# Reading an antibody interface with a mycobacterial cupin

The target was a cupin type-2 domain-containing protein from Mycobacterium, and the sequence used may represent a single domain. The antibody's site combined a stretch near the target's N-terminus, an acidic loop and the C-terminal segment, mixing nonpolar patches with charged side chains.

Target sequence: MFVSNAREAEPFVAADLSEIRLLVDRATMGIASVSLAHATVAAGAETMWHRLDDTDEIYFVLSGRGLISVGDESRMVGRGDTVWIPAGTPQKIQNVGPGPLAFLCACGPAYVPECDQRVVP

Starting antibody Fv: VH: EVQLVQSGAEVKKPGASVKVSCKASGYNFTDHRIHWVRQAPGQGLEWIGGIYPYNGRTKYRQKFQGRVTMTADTSTSTVYMELSSLRSEDTAVYYCARIDYKSRPGYTFSGFAVWGQGTLVTVSS VL: DVQVTQSPSSLSASVGDRVTITCRSSQSLLWWINIILLSWYLHKPGKAPQLLIYEASKLQSGVPDRFSGSGSGTDFTLTISSLQPEDFATYYCMQNVTYPYTFGQGTKVEIK

Modelled complex:
Amino acid sequence: MFVSNAREAEPFVAADLSEIRLLVDRATMGIASVSLAHATVAAGAETMWHRLDDTDEIYFVLSGRGLISVGDESRMVGRGDTVWIPAGTPQKIQNVGPGPLAFLCACGPAYVPECDQRVVP
Amino acid sequence: EVQLVQSGAEVKKPGASVKVSCKASGYNFTDHRIHWVRQAPGQGLEWIGGIYPYNGRTKYRQKFQGRVTMTADTSTSTVYMELSSLRSEDTAVYYCARIDYKSRPGYTFSGFAVWGQGTLVTVSS
Amino acid sequence: DVQVTQSPSSLSASVGDRVTITCRSSQSLLWWINIILLSWYLHKPGKAPQLLIYEASKLQSGVPDRFSGSGSGTDFTLTISSLQPEDFATYYCMQNVTYPYTFGQGTKVEIK
């Protein structure tokens, strides 16, 4: 049995100033079928447009308010909302609330850096 | 030690097909994509495509779409690249290669750190 | 597609010279987690390419520290501080921020 805690996970900061904490990942646990990360996007910030080739992603919103874009669709999301982002589909989330936007990111199969492609115009 | 070992040189006529193998060792084969890169005489390096052995999914450079097929055999830890309808301009050294990455203490994402030794494919009439 | 273009296409130099090669991309190579996905390779005839620099500026394990990389956004530089006999080769930059992955056309470094 392996237990990890988001408060104890070492964060790294993305170019959009979001903080990412790996909770269950392939490199540490050897699990190929699924991964889980915790993400925080600062007020006024947003992620880049990107897509995950070969990997489905699910966001589960823990707190805050976001505008999620998946392909050509956009929708407001808040605490408790769950978003499925099909593999290969462009995605972006914007923090539209006054405080941090926090959410879990689950991937199946497990996230690997090579699946993460920037959407180029 | 991570290694990629390729099949030997091939001589083919125009219109034929070639299938080059790349056997991986020293890591969990389904953890990393395997990419193919070629160099024709007097030319630079050219990315052909890649395969993810975990699910067999492929991405090809558009100019090769319809002529290239990449497959993976997890039982032998081997990737194959088949190029059909060969032309003289397909004469090149073909390399398989793998990118390294780490997820902790933050992502690192190298370029092609591990290469096969190369396979010369000669297409002549 | 994202293209990368090298300059110069060839140069002549002597052992001990400082050599600088540039690579320019058609778009930013910044990946969303604040990593620049540009790498540099050395290639000699009959041998596989050798990774020198990754993430624009990080030295690959086993590569001599006379090699360094710099740059951000779209403009990148490989520097060899003191050229050695084994450094006469063709050098390539590559982007892997998005498919198709693309190489520069190469820079041949020749003995003067």

All structures and binding changes described here came from computational prediction, and none was measured. Residues are numbered sequentially along each chain, without an antibody numbering scheme. Each variant was built on and compared with the best design so far, called the template.

## The heavy-chain loops

The model suggested that heavy-chain N55K left affinity for the target where it was. Asn55, in CDR-H2, had only grazed target Asp54, and the lysine made no lasting contact with the target. Elsewhere, light-chain Ile33 lost contact with target Ala14. A positive charge placed near an acid does not necessarily form a salt bridge, and the starting design remained the template.

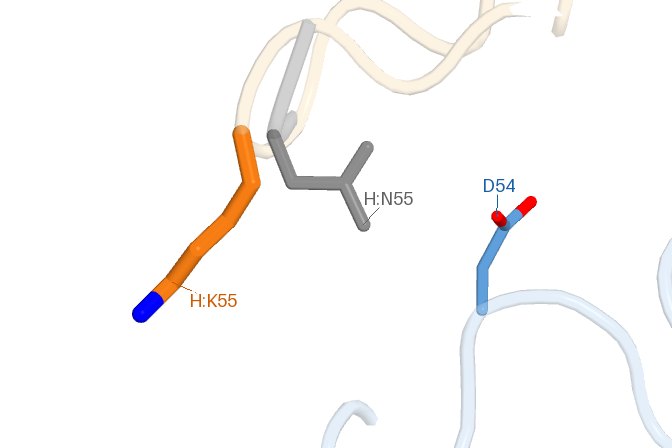
Heavy-chain N55K near target Asp54, with the old side chain in gray, the new one in orange and the target in blue. The close-ups each come from a single predicted structure, whose polar contacts are dashed; the description keeps to bonds found in a majority of the models.

For heavy-chain R104F, the predicted call was worse binding. Arg104, in CDR-H3, had formed a salt bridge with target Asp25 and lain against Leu22 and Thr28, hydrogen bonding to Thr28 and to the Leu22 backbone. The phenylalanine could not be placed reliably, so its contacts were unknown. Its ring can supply neither the charge nor the hydrogen bonds, which probably explained the loss. Arg104 stayed.

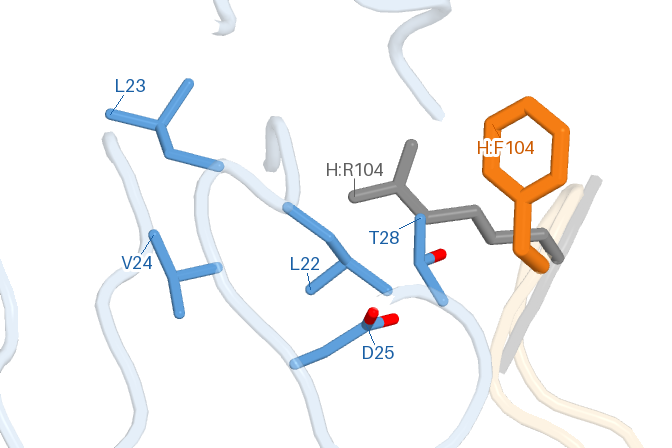
Heavy-chain R104F with target Leu22, Asp25 and Thr28.

The computed outcome for heavy-chain Y101W, compared with the template, was a gain. Tyr101, also in CDR-H3, had rested on target Val112 and Pro113, and tryptophan covered both while extending to Glu114. The broader ring plausibly made better use of this surface. The gain came despite losses elsewhere, including the salt bridge from heavy-chain Arg57 to target Asp54. This variant became the template.

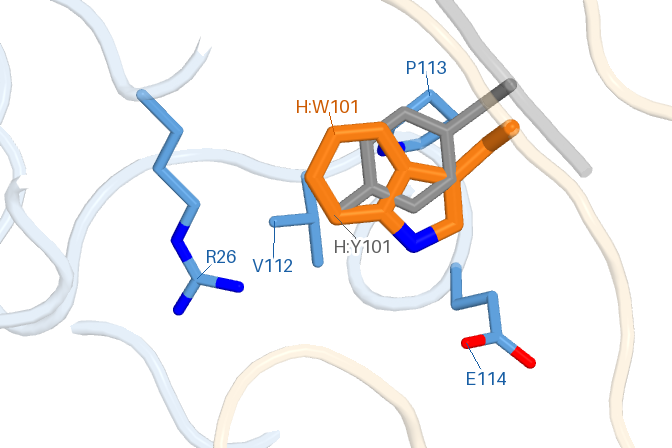
Heavy-chain Y101W with target Arg26, Val112, Pro113 and Glu114.

## Along the target's C-terminal segment

After light-chain Q27F, the binder showed a large gain in predicted affinity over the template. Gln27, in CDR-L1, had contacted only target Val120, whereas phenylalanine lay against Arg118, Val120 and Pro121. Valine, proline and the hydrocarbon stem of arginine all make good partners for an aromatic ring, a likely source of the benefit. Light-chain Ser28 lost a backbone hydrogen bond to target Arg118, while heavy-chain Arg57 recovered its salt bridge. The edit was carried forward.

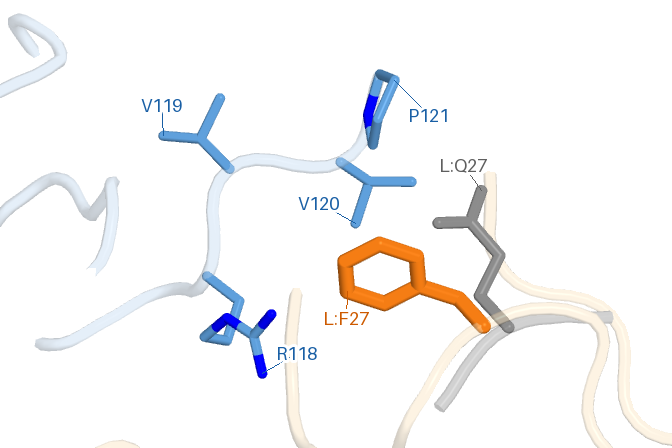
Light-chain Q27F with target Arg118, Val119, Val120 and Pro121.

With light-chain V97Q in place, modelled binding was weaker than for the template. Val97, in CDR-L3, had nestled against target Arg118, with a hydrogen bond joining their backbones. Glutamine still touched Arg118 but lacked that bond, and CDR-L1 contacts shifted around target Met48 and His50. A longer, polar side chain may have fitted less well than compact valine, which favors an extended backbone. Val97 was retained.

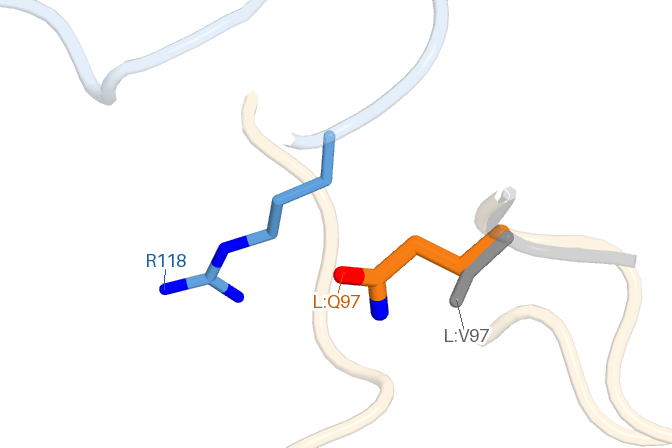
Light-chain V97Q beside target Arg118.

According to the model, light-chain W32T left affinity about unchanged. Trp32, in CDR-L1, had contacted target Phe12, Ala14 and Ile20 and hydrogen bonded to Tyr111 and Asp116. Threonine kept the Asp116 bond and a backbone pairing with target Ala15, and settled against His50 and Asp116 in place of the ring's partners. The preserved bonds and new contacts may have offset the missing ring. The template kept Trp32.

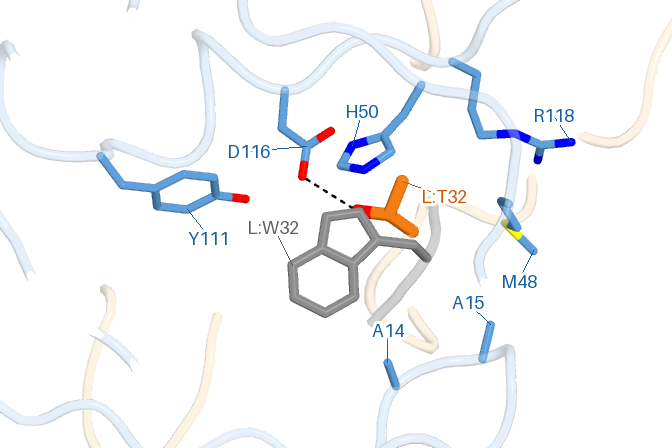
Light-chain W32T with target Ala14, Ala15, His50, Tyr111 and Asp116.

For heavy-chain F109Y, the computed call was no difference. Both rings at this CDR-H3 position sat against target Pro113 and Glu114. The added hydroxyl found no hydrogen-bonding partner on the target and apparently contributed little, so Phe109 remained.

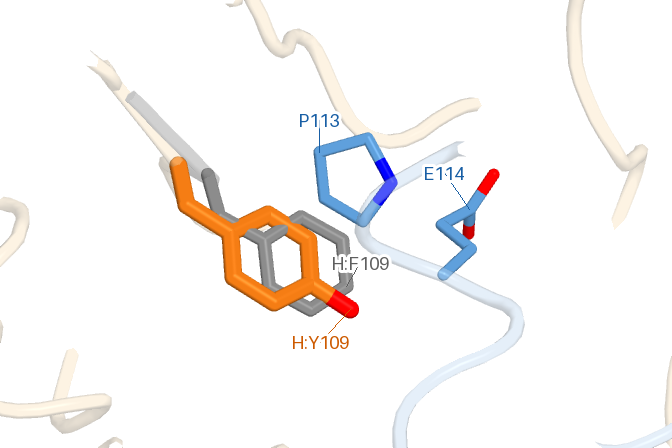
Heavy-chain F109Y with target Pro113 and Glu114.

## The CDR-L3 and CDR-H3 surfaces

The predicted outcome for light-chain Y99R was a gain over the template. Tyr99, in CDR-L3, had leaned on target Asp53 and Gln117, with its backbone hydrogen bonded to Gln117. Arginine preserved the Gln117 contacts and formed salt bridges with target Asp53 and Glu114. It also hydrogen bonded to the Glu114 backbone and, through its own backbone, to target Arg51.

Heavy-chain Lys59 gave up its salt bridge to target Asp53, so that acid effectively changed partners. A positive charge seemed to suit this acidic spot better than a neutral ring, and Arg99 joined the template.

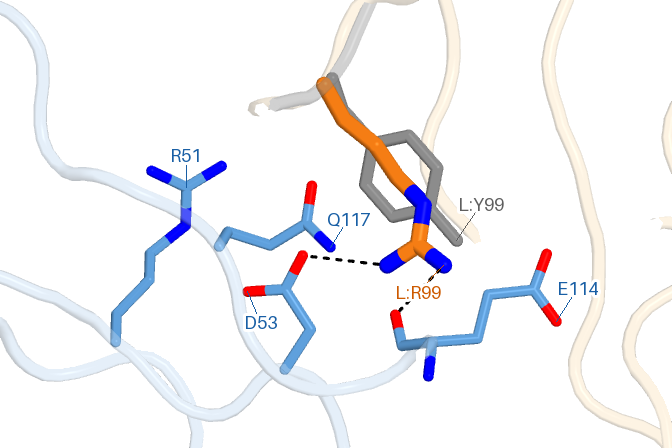
Light-chain Y99R with target Arg51, Asp53, Glu114 and Gln117.

After heavy-chain Y107W, expected affinity was on a par with the template's. Tyr107, in CDR-H3, had lain among target Phe12, Tyr111 and Pro113, and tryptophan added Leu22. Meanwhile, light-chain Arg99 lost its bond to target Arg51 and its salt bridge with Glu114. The local gain and those losses may have cancelled, and the edit was not kept.

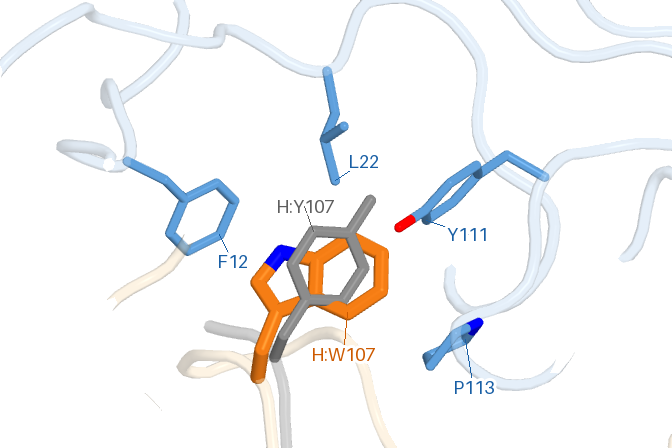
Heavy-chain Y107W with target Phe12, Leu22, Tyr111 and Pro113.

With light-chain R99K in place, predicted binding was about the same as for the template. Lysine retained the salt bridge with target Asp53 and the contacts with Arg51 and Gln117, but no longer engaged Glu114. This suggested that a positive charge near Asp53 mattered more than arginine's additional bonds. Arg99 stayed in the template.

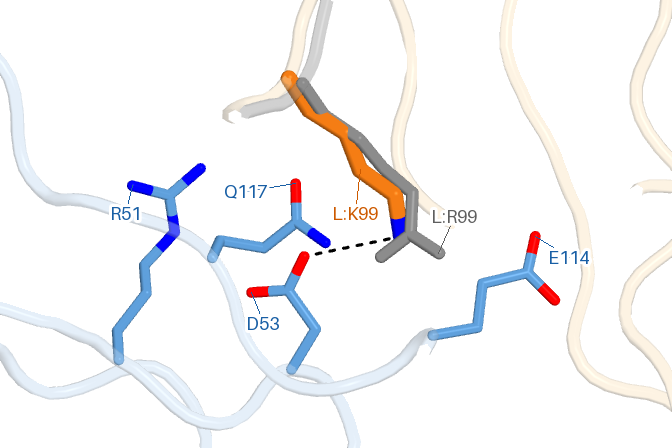
Light-chain R99K with target Arg51, Asp53, Glu114 and Gln117.

The model suggested that light-chain V97E left affinity far lower than before. Glutamate kept the backbone hydrogen bond with target Arg118 and exchanged valine's snug contact for a salt bridge. Other contacts appeared elsewhere, so the contacts alone did not explain so large a drop. Taken with V97Q, the result pointed to a preference for a compact, nonpolar side chain, perhaps because polar groups are costly to strip of water. Val97 again stayed.

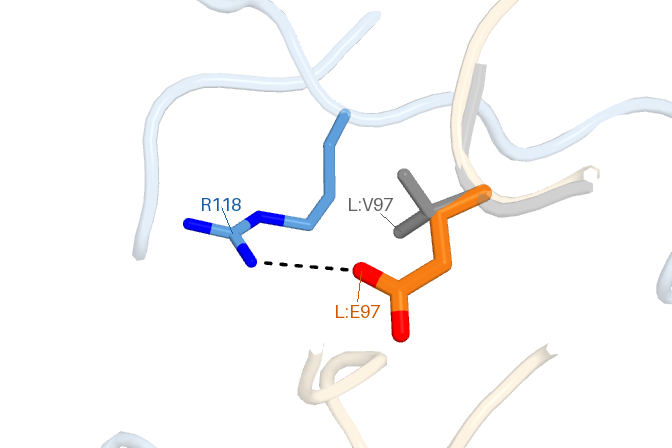
Light-chain V97E beside target Arg118.

For heavy-chain S103I, the predicted call was better binding. Ser103, in CDR-H3, had only skimmed target Phe12, Leu22, Asp25, Ala27 and Pro113. Isoleucine made a definite contact with Ala27, in a short target helix. The larger hydrophobic side chain probably filled space that serine had left open, and this variant became the template.

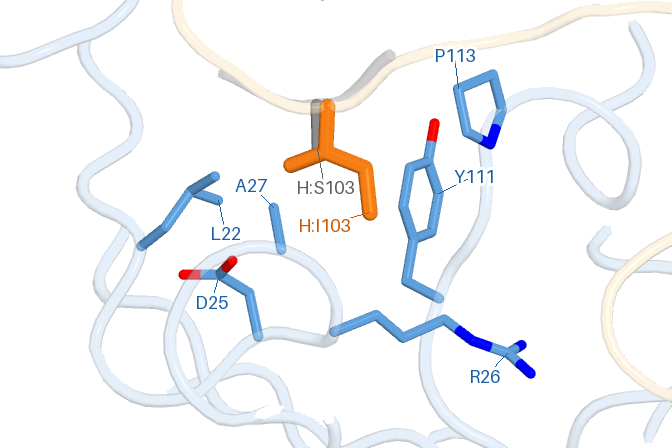
Heavy-chain S103I with target Leu22, Asp25, Ala27 and Pro113.

The modelled outcome for light-chain T98S, set against the template, was a wash. Serine kept this CDR-L3 residue's hydrogen bond to the backbone of target Arg118 but, lacking threonine's methyl group, lost contact with Val120. That contact appeared dispensable. The template retained Thr98.

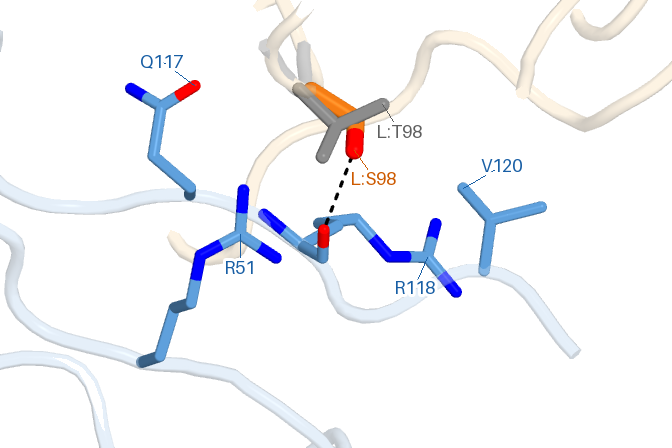
Light-chain T98S with target Arg51, Gln117, Arg118 and Val120.

After light-chain R99P, the binder showed a large loss in predicted affinity relative to the template. Proline still touched target Gln117, but all of arginine's salt bridges and hydrogen bonds disappeared. Heavy-chain Lys59 regained its bridge to target Asp53, while heavy-chain Ile103 lost contact with target Ala27.

Proline has no charge or backbone NH, and it restricts the shape of a loop. Tyrosine, arginine and lysine had all made a backbone hydrogen bond to target Gln117, so the damage likely involved the backbone as well as the charge. The edit was dropped.

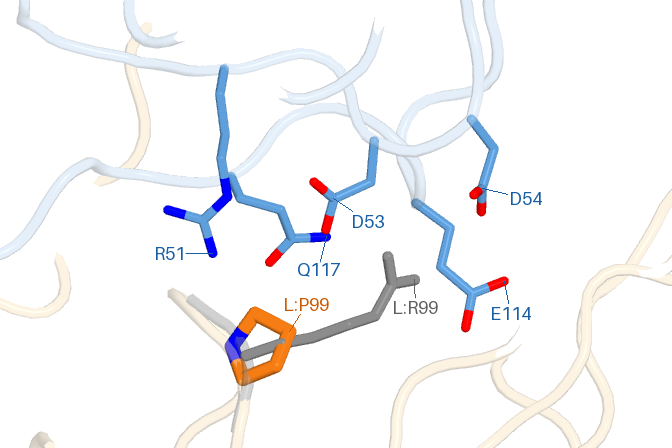
Light-chain R99P with target Arg51, Asp53, Glu114 and Gln117.

## Around target Arg26 and Arg118

With heavy-chain T30E in place, computed binding was much like the template's. Thr30, in CDR-H1, had only brushed target Arg26. Glutamate could in principle pair with an arginine, but here it found no stable partner on the target, and Thr30 was kept.

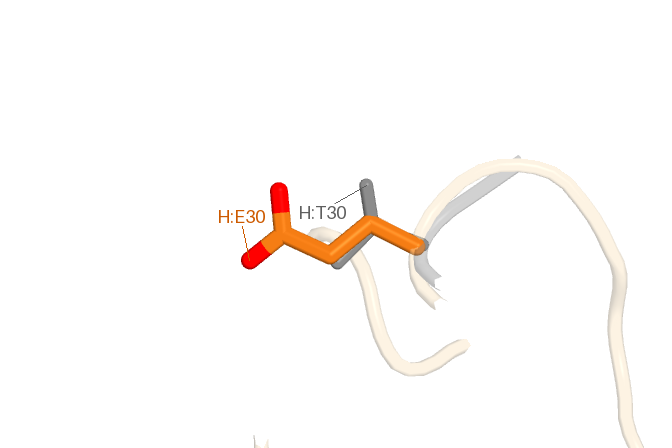
Heavy-chain T30E, with no target residue near enough to be drawn.

The model indicated that light-chain S28A left affinity where it was. Serine and alanine at this CDR-L1 position each made only glancing contact with target Arg118, so the hydroxyl apparently did little for the interface. The template was unchanged.

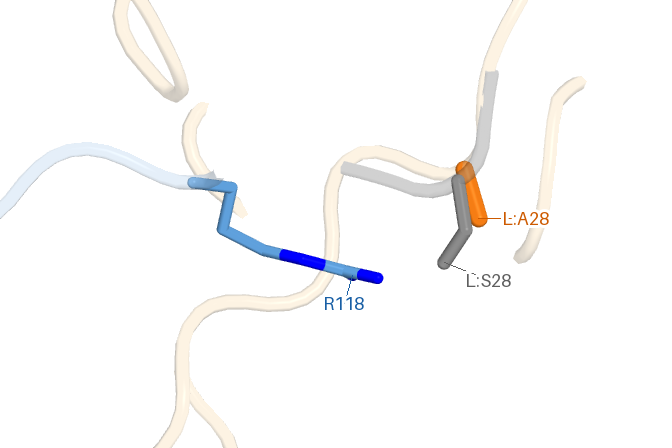
Light-chain S28A near target Arg118.

The predicted outcome for heavy-chain W101V, compared with the template, was a loss. In this template Trp101 spanned target Arg26, Val112 and Pro113, while valine reached only Pro113. Heavy-chain Arg104 also lost contact with target Leu22, and light-chain Arg99 lost its salt bridge with target Glu114. Since tryptophan had outdone tyrosine as well, the position seemed to reward a broad ring, which a small hydrophobic group could not replace. Trp101 stayed.

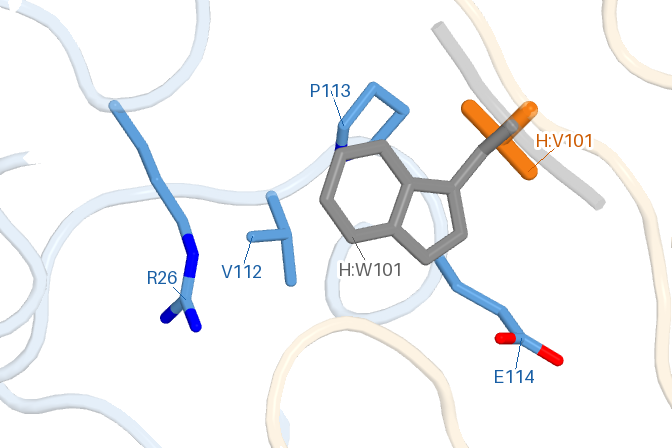
Heavy-chain W101V with target Arg26, Val112, Pro113 and Glu114.

## The interface as a whole

The best design combined heavy-chain Y101W/S103I with light-chain Q27F/Y99R. Its predicted binding was far better than that of the starting design, and its interface was modelled with confidence.

Final antibody Fv: VH: EVQLVQSGAEVKKPGASVKVSCKASGYNFTDHRIHWVRQAPGQGLEWIGGIYPYNGRTKYRQKFQGRVTMTADTSTSTVYMELSSLRSEDTAVYYCARIDWKIRPGYTFSGFAVWGQGTLVTVSS VL: DVQVTQSPSSLSASVGDRVTITCRSSFSLLWWINIILLSWYLHKPGKAPQLLIYEASKLQSGVPDRFSGSGSGTDFTLTISSLQPEDFATYYCMQNVTRPYTFGQGTKVEIK

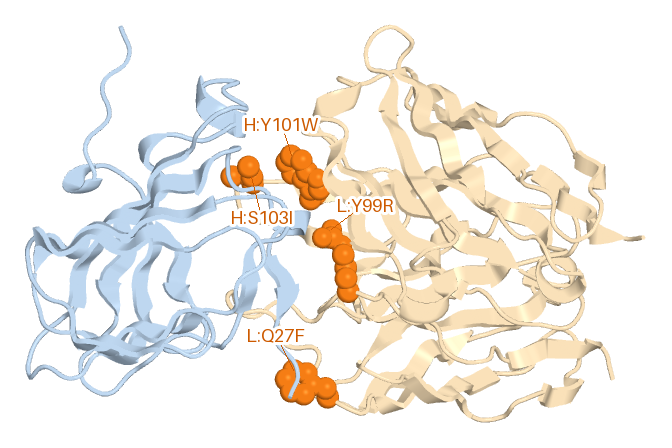
The whole final complex, with the target in pale blue, the binder in pale orange and the side chains that differ from the start as orange spheres.

The predictions favored generous nonpolar contact: phenylalanine at light-chain 27 against target Arg118, Val120 and Pro121, tryptophan at heavy-chain 101 across target Val112 and Pro113, and isoleucine at heavy-chain 103 beside target Ala27. They also favored positive charges that actually reached target acids, with heavy-chain Arg104 at Asp25 and arginine or lysine at light-chain 99 at Asp53. In CDR-L3, they preferred compact valine at light-chain 97 and a backbone able to hydrogen bond with target Gln117 and Arg118.

The substitutions tried at heavy-chain 30, 55, 107 and 109 and at light-chain 28, 32 and 98 made little predicted difference. The changes to avoid, by these predictions, were phenylalanine in place of heavy-chain Arg104, a small side chain at heavy-chain 101, proline at light-chain 99, and a longer polar residue at light-chain 97, especially glutamate, even though it formed a salt bridge.